# Designing an antibody Fv against an OmpA family protein

The target is an OmpA family protein from an unclassified Flavobacterium.

Target sequence: KIIYFDLDKSFIRPDDALELVKIVDVMEQNPTMEIDVRSHTDCRQTAAYNAALSDRRAKSTMAWLISKGIAKNRLTGKGYGESQLVNDCGCEPTNQSNCSEEQHQANRRSEFIITKL

Starting Fv, numbered sequentially along each chain: VH: DVQLQESGPSLVKPSQTLSLTCSVTGDDIGLTFWSWIRKFPGNRLEYMGYVDDKGSAKYNPSLKSRISITRDTSKNQYYLDLNSVTTEDTATYYCANISGRYWGQGTLVTVSA VL: DIVLTQSPATLSVTPGNSVSLSCRASQSVSIFLHWYQQKSHESPRLLIKYASIRNSGIPSRFSGSGSGTDFTLSINSVETEDFGMYFCQQTNAFPFTFGGGTKLEIK

In silico complex, binder last:
């Protein structure tokens, strides 16, 4: 499952809470499960800015899960900045993009990968 | 399956410490948070507190100077100590995981002289 | 502390009919509202978590709705096994609190 972020923000949106509670539920039912949180940006800032923002997104996502009773040692996570876009909305070579805001929104996300069952 | 079982005395005198144990099977208590909840006569439920995955506890302010929740991960048990009890502490005490999916059967503790 | 007010206090129903139970919070609890059933001499049984998600093993006749301050538990076609107490609980803010309960009894 994937949650999404507003441009330049790392806080958890209200609609993301519904998806996150499902993740909490699955992890509670599977107490040895561990997950990796992979967080991303769109391309519309510097690589350094986006690396830092995506890392904050991963941390916000993990902190939310921990607050609901998921042990910290069951979670890993990192930011990938703009390096793993889900569409053709890159900003290179001109450091600009012709994509719509909806297309950029698809990249402002956190993904959840099961690393241990 | 996860199972929780409360154990301890059913009768405690006023001013004494009420001590209960929750034994957990089917889950490692170090992987999530664990709660104590009590139900008073008259069907009022009170959330007493929980112990987290690091062994730190959070207590209902109504009980904060009297309550201690601790755990022993080697025994897969966690504990409630409630100091200086009065008859108002008469209740059925439950252990439960943080989400409320798994509960013990409950143990009635009566506080009387 | 967040106060949860459940209504009605007692609900009398003929098996086969449907009912709705109300839980109202003194301030927003977002979706962090859960419903429990408790029968005489049993532990609470989690029915609905996060306002609307049925716990595993709970019959589909139970459903939950609402967010913020107003929440509803619906039981379609009440069965004789459904009689007992129903409690809501919020986990938005510590201390977590429970409502005073609704007794569902046979009419």

Every structure and effect described here comes from computer prediction, not from measurement.

## The VH loops and the target's G69 loop

Trial 1. Carrying VH T32I, the binder is predicted to hold the target more weakly than the starting design does. VH T32, in CDR-H1, hydrogen bonds to the backbone of target G69. Isoleucine lacks the hydroxyl and is bulkier, and either difference could matter. The variant has no reliable modelled pose, so the start remains the working design.

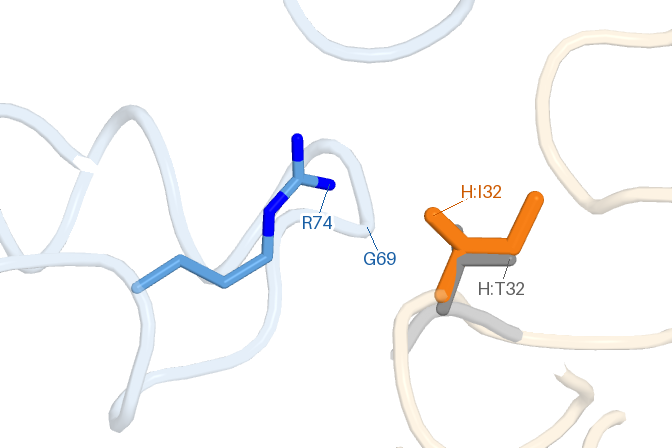
VH T32I near target G69 and R74, with the old side chain gray, the new one orange and target residues blue. Only one of the repeated predictions is pictured each time, with dashes for its possible hydrogen bonds; the text goes by what most predictions agree on, which may be fewer bonds.

Trial 2. Introducing VH G30L/D53S/N97M is expected to lower binding. In the working design, VH G30 grazes target A71, VH D53 rests on A71 and hydrogen bonds to the K72 backbone, and VH N97 hydrogen bonds to target E28. The swaps add bulk and alter two polar partners, but without a dependable pose none can be singled out. All are dropped.

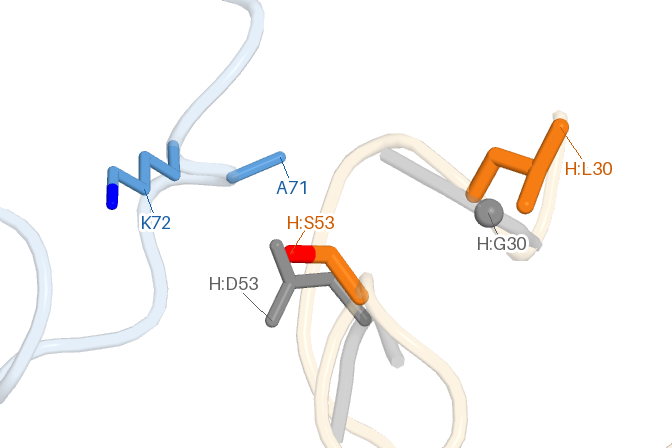
VH D53S and G30L beside target A71 and K72.

Trial 3. The VH L31Y/F33L/I98G variant is predicted to bind far less tightly. VH L31 makes a backbone hydrogen bond with target A71 and leans on R74, VH F33 covers target G69, and VH I98 brushes K68 and G69. Reshaping all three may spoil the fit around this loop, though the model cannot place the variant with confidence. The working design stands.

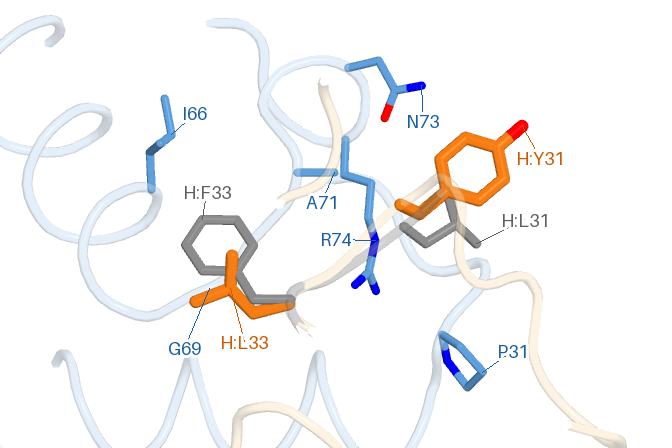
VH L31Y and F33L, laid onto the earlier pose, with target P31, I66, G69, A71, N73 and R74.

Trial 4. The computed effect of VH T32H on binding is detrimental. Histidine can form hydrogen bonds, yet like isoleucine it gives no trustworthy pose. Both are larger than threonine, which suggests that room beside target G69 is limited. Threonine stays.

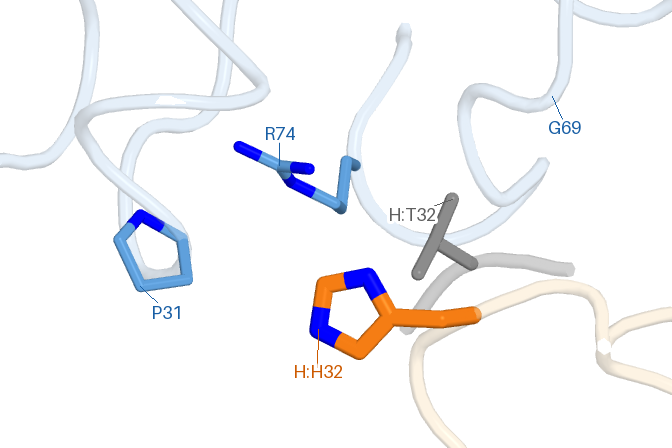
VH T32H with target P31, G69 and R74.

## VL and the helices bearing target D25 and K68

Trial 5. With VL I53M, the binder forms a stronger predicted interaction than the working design. Isoleucine at this CDR-L2 position only skims target V21, whereas methionine lies against D25, one helical turn along. Its longer, flexible chain probably reaches surface that the branched one misses. This variant becomes the working design.

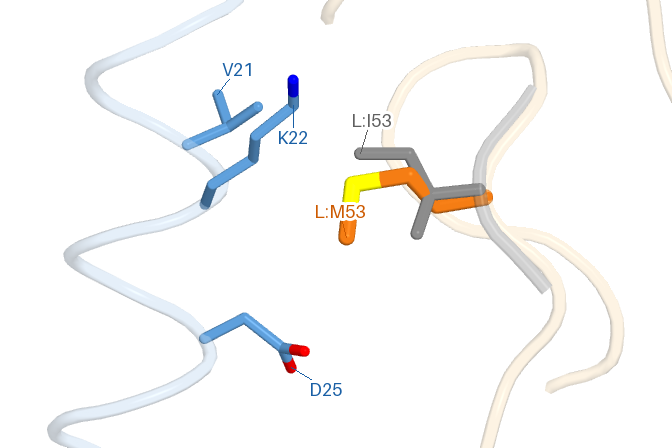
VL I53M beside target V21, K22 and D25.

Trial 6. Introducing VH S99R with VL F32Q/K49H is expected to lower binding sharply. The swaps replace a hydrogen bond donor to target E28 (VH S99), a ring against target W64 and K68 (VL F32), and a framework lysine paired with target D25 (VL K49). Histidine, shorter and mostly uncharged, is unlikely to keep that salt bridge. No credible pose emerges to apportion the loss, and the set is discarded.

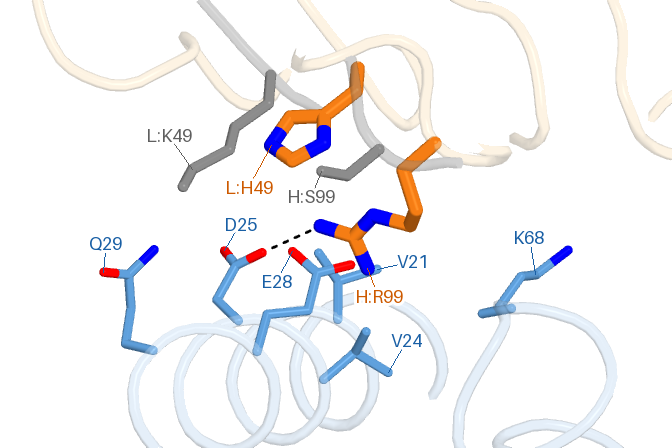
VH S99R and VL K49H among target V21, V24, D25, E28, Q29 and K68.

Trial 7. Taken alone, VL F32E may well bind about as tightly as the working design, by prediction. The CDR-L1 ring's packing on target W64 and K68 gives way to a salt bridge with K68. Nearby, VL Y50 gains target K68 and VL M53 gains L18 and V21, while VL I31 loses V21. The gains seem to offset the losses, and phenylalanine is kept.

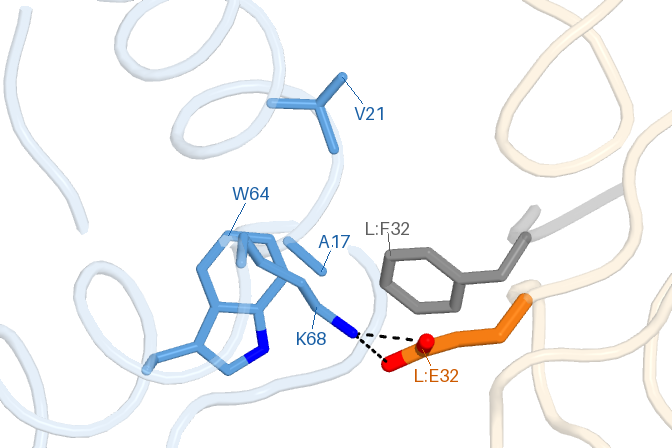
VL F32E with target A17, V21, W64 and K68.

## CDR-H1 and target residues I66 to N73

Trial 8. The modelled effect of VH F33N with VL S52N is favorable. VH F33 packs against target I66 and G69, while the smaller asparagine only brushes I66 and S67. VL position 52 has no stable contact before or after.

The larger change is in the neighbors. VH L31 leaves target P31, settles on A71 and K72, and forms a backbone hydrogen bond with K72. VH T32 loses its bond to target G69, and VH D53 comes off A71. This reseating may explain the gain, though neither swap is isolated. Both enter the working design.

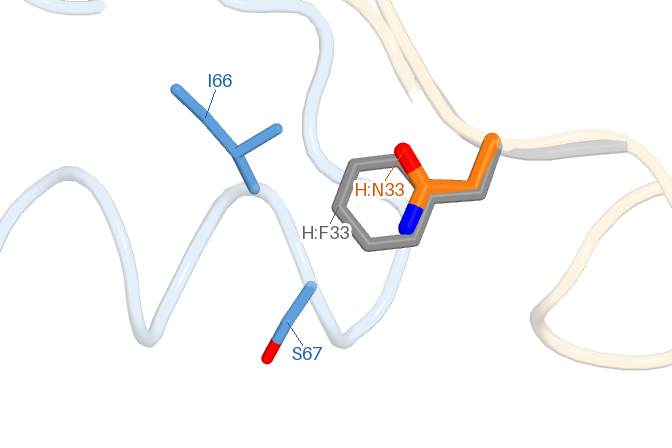
VH F33N beside target I66 and S67, with the old binder laid onto the new pose.

Trial 9. Carrying VH L31D/N33F and VL F96Y, the binder is predicted to grip the target more strongly still. VH D31 keeps leucine's contacts with target A71, K72 and N73, including the backbone bond, and adds a hydrogen bond to N73. A carboxylate plausibly suits this polar spot beside a lysine. The restored VH F33 now packs on target I66 and S67, while VL position 96, in CDR-L3, makes no lasting contact with either side chain. The credit cannot be divided, and all three swaps are carried forward.

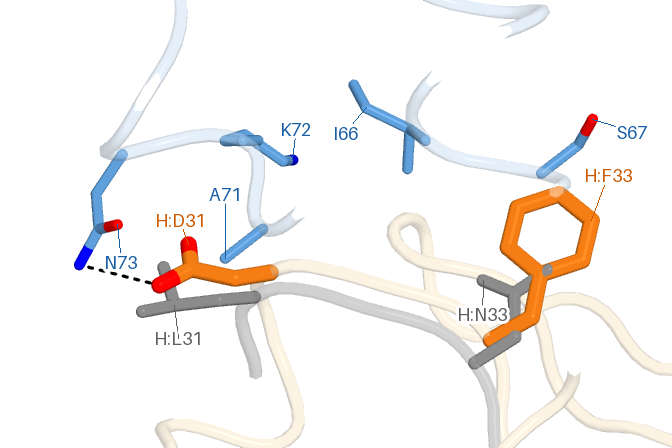
VH L31D and N33F with target I66, S67, A71, K72 and N73.

Trial 10. Introducing VH D31L with VL N52S/M53I is expected to weaken binding greatly. These reversions leave only VL Y96 different from the start, and the original arrangement returns. VH L31 bonds to the backbone of target A71 and leans on R74, giving up K72 and N73. VH T32 switches its hydrogen bond from target I66 back to G69, and VH F33 leaves S67. VL I53 merely grazes target V21, where methionine covers V21, K22 and D25. Tyrosine at VL 96 is apparently not enough to hold the newer arrangement, and the reversions are rejected.

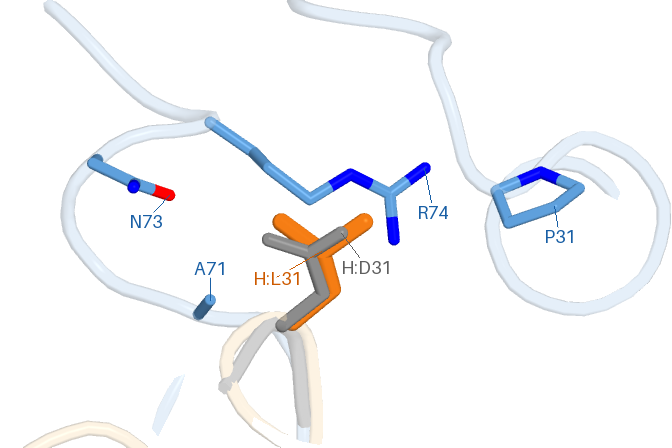
VH D31L with target P31, A71, N73 and R74, the old binder laid onto the new pose.

Trial 11. On its own, VH T32S is predicted to bind about as tightly as the working design. Threonine hydrogen bonds to the backbone of target I66 and rests on G69, whereas serine just touches A71. Losing the bond costs little, so small size may matter more here, in keeping with the earlier isoleucine and histidine results. Threonine is retained.

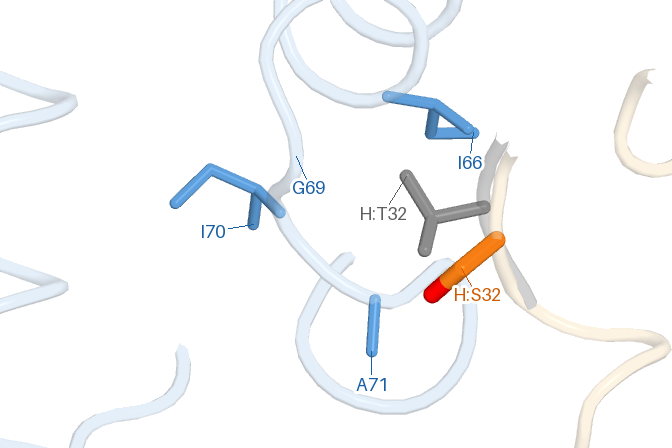
VH T32S near target I66, G69, I70 and A71.

Trial 12. The computed effect of VH D27S/T32S is strongly detrimental. VH D27 has only a glancing contact with target A71, which serine loses. VH S32 again lacks the bond to target I66, and VH D53 stops packing on K72. Since T32S alone is tolerated, D27S or the pairing is implicated. So faint a contact hardly explains the loss, and the aspartate may instead help shape CDR-H1. Neither swap is kept.

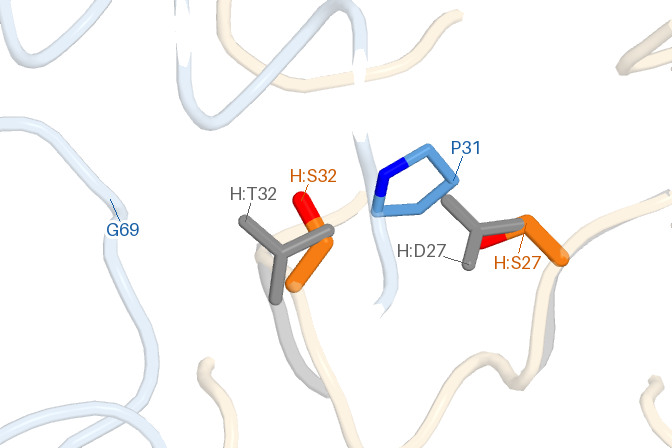
VH T32S and D27S with target P31 and G69, the old binder laid onto the new pose.

## The light-chain patch on target V21, and VH position 31

Trial 13. Carrying VL I31V, the binder has a predicted interaction that roughly matches the working design's. Isoleucine spans target L18 and V21. Valine, one carbon shorter, keeps only L18, but VL F32 takes up V21, which probably compensates. The working design is unchanged.

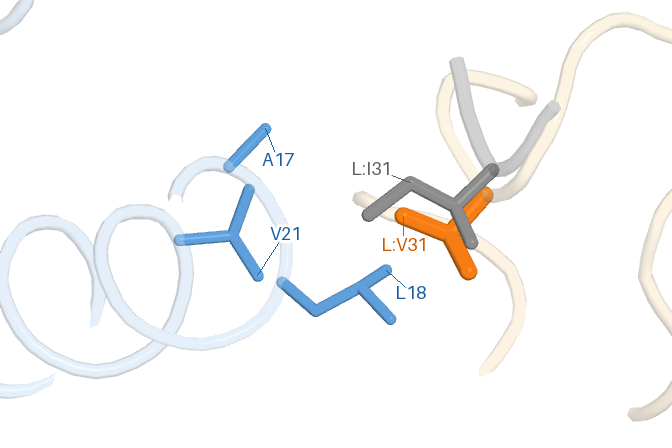
VL I31V beside target A17, L18 and V21.

Trial 14. Introducing VH D31S with VL I31V is expected to cut binding severely. The valine behaves as before, but VH S31 loses the hydrogen bonds to target K72 and N73 and only skirts G69, A71 and R74. VH D53 also loses its packing on target K72, and VH R101 its packing on E28. Because I31V alone is neutral, the evidence points to D31S, with serine perhaps too short to anchor the loop. The pair is dropped.

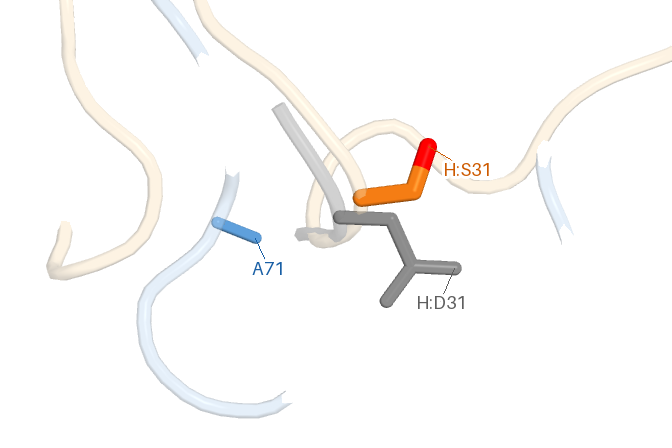
VH D31S beside target A71, with the old binder laid onto the new pose.

Trial 15. The VL S30A/M53I variant may well bind as tightly as the working design, according to the model. VL position 30 has no consistent contact either way. Isoleucine at VL 53 gives up target K22 but now packs on both V21 and D25. Methionine's earlier advantage therefore seems to depend on how the binder sits. The working design stays.

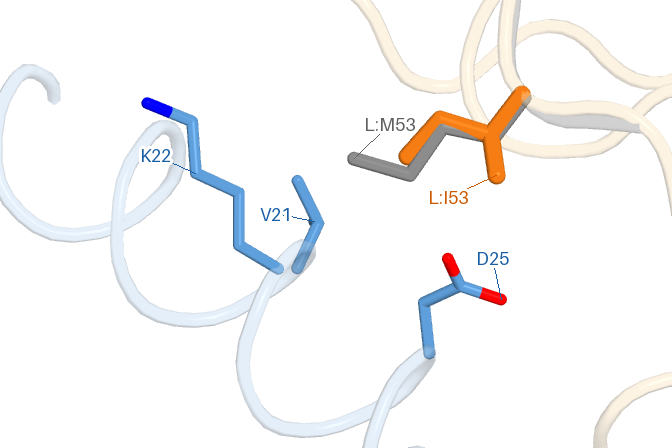
VL M53I with target V21, K22 and D25.

## What the target asks of a binder

The best design is that of trial 9, which differs from the start by VH L31D and VL S52N/I53M/F96Y. Its predicted binding is far better than the start's, and its interface is modelled with confidence.

Final sequence: VH: DVQLQESGPSLVKPSQTLSLTCSVTGDDIGDTFWSWIRKFPGNRLEYMGYVDDKGSAKYNPSLKSRISITRDTSKNQYYLDLNSVTTEDTATYYCANISGRYWGQGTLVTVSA VL: DIVLTQSPATLSVTPGNSVSLSCRASQSVSIFLHWYQQKSHESPRLLIKYANMRNSGIPSRFSGSGSGTDFTLSINSVETEDFGMYFCQQTNAFPYTFGGGTKLEIK

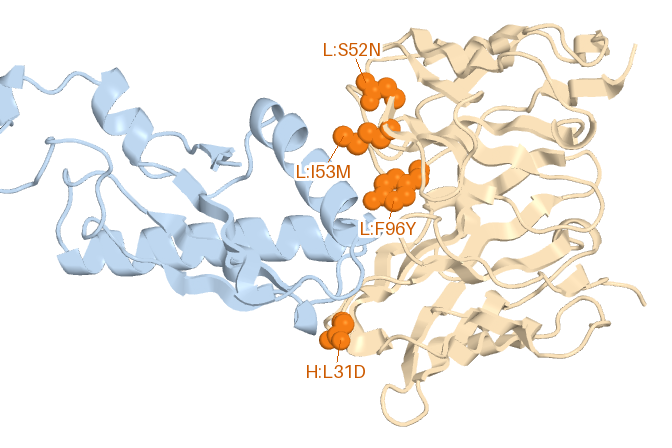
The final complex, with the target pale blue, the binder pale orange and side chains that differ from the start as orange spheres.

Along target I66 to N73, the predictions favor aspartate at VH 31, hydrogen bonded to the K72 backbone and to N73, and a small residue, threonine or serine, at VH 32. The best design also sets VH F33 on target I66 and S67, VH I98 on K68, and VH D53 in a salt bridge with K72.

On the helix from target A17 to E28, they favor nonpolar cover for L18 and V21: isoleucine or valine at VL 31, tyrosine at VL 50, and methionine or isoleucine at VL 53. Positive side chains meet the acidic end, with VL K49 bridging target D25 and E28 and VH R101 lying against E28. VL 32 accepts either a ring against target W64 or a carboxylate paired with K68.

The predictions argue against bulk at VH 32 and, on the evidence of combined swaps only, against serine at VH 31 or VH 27 and against replacing VH D53 or VL K49.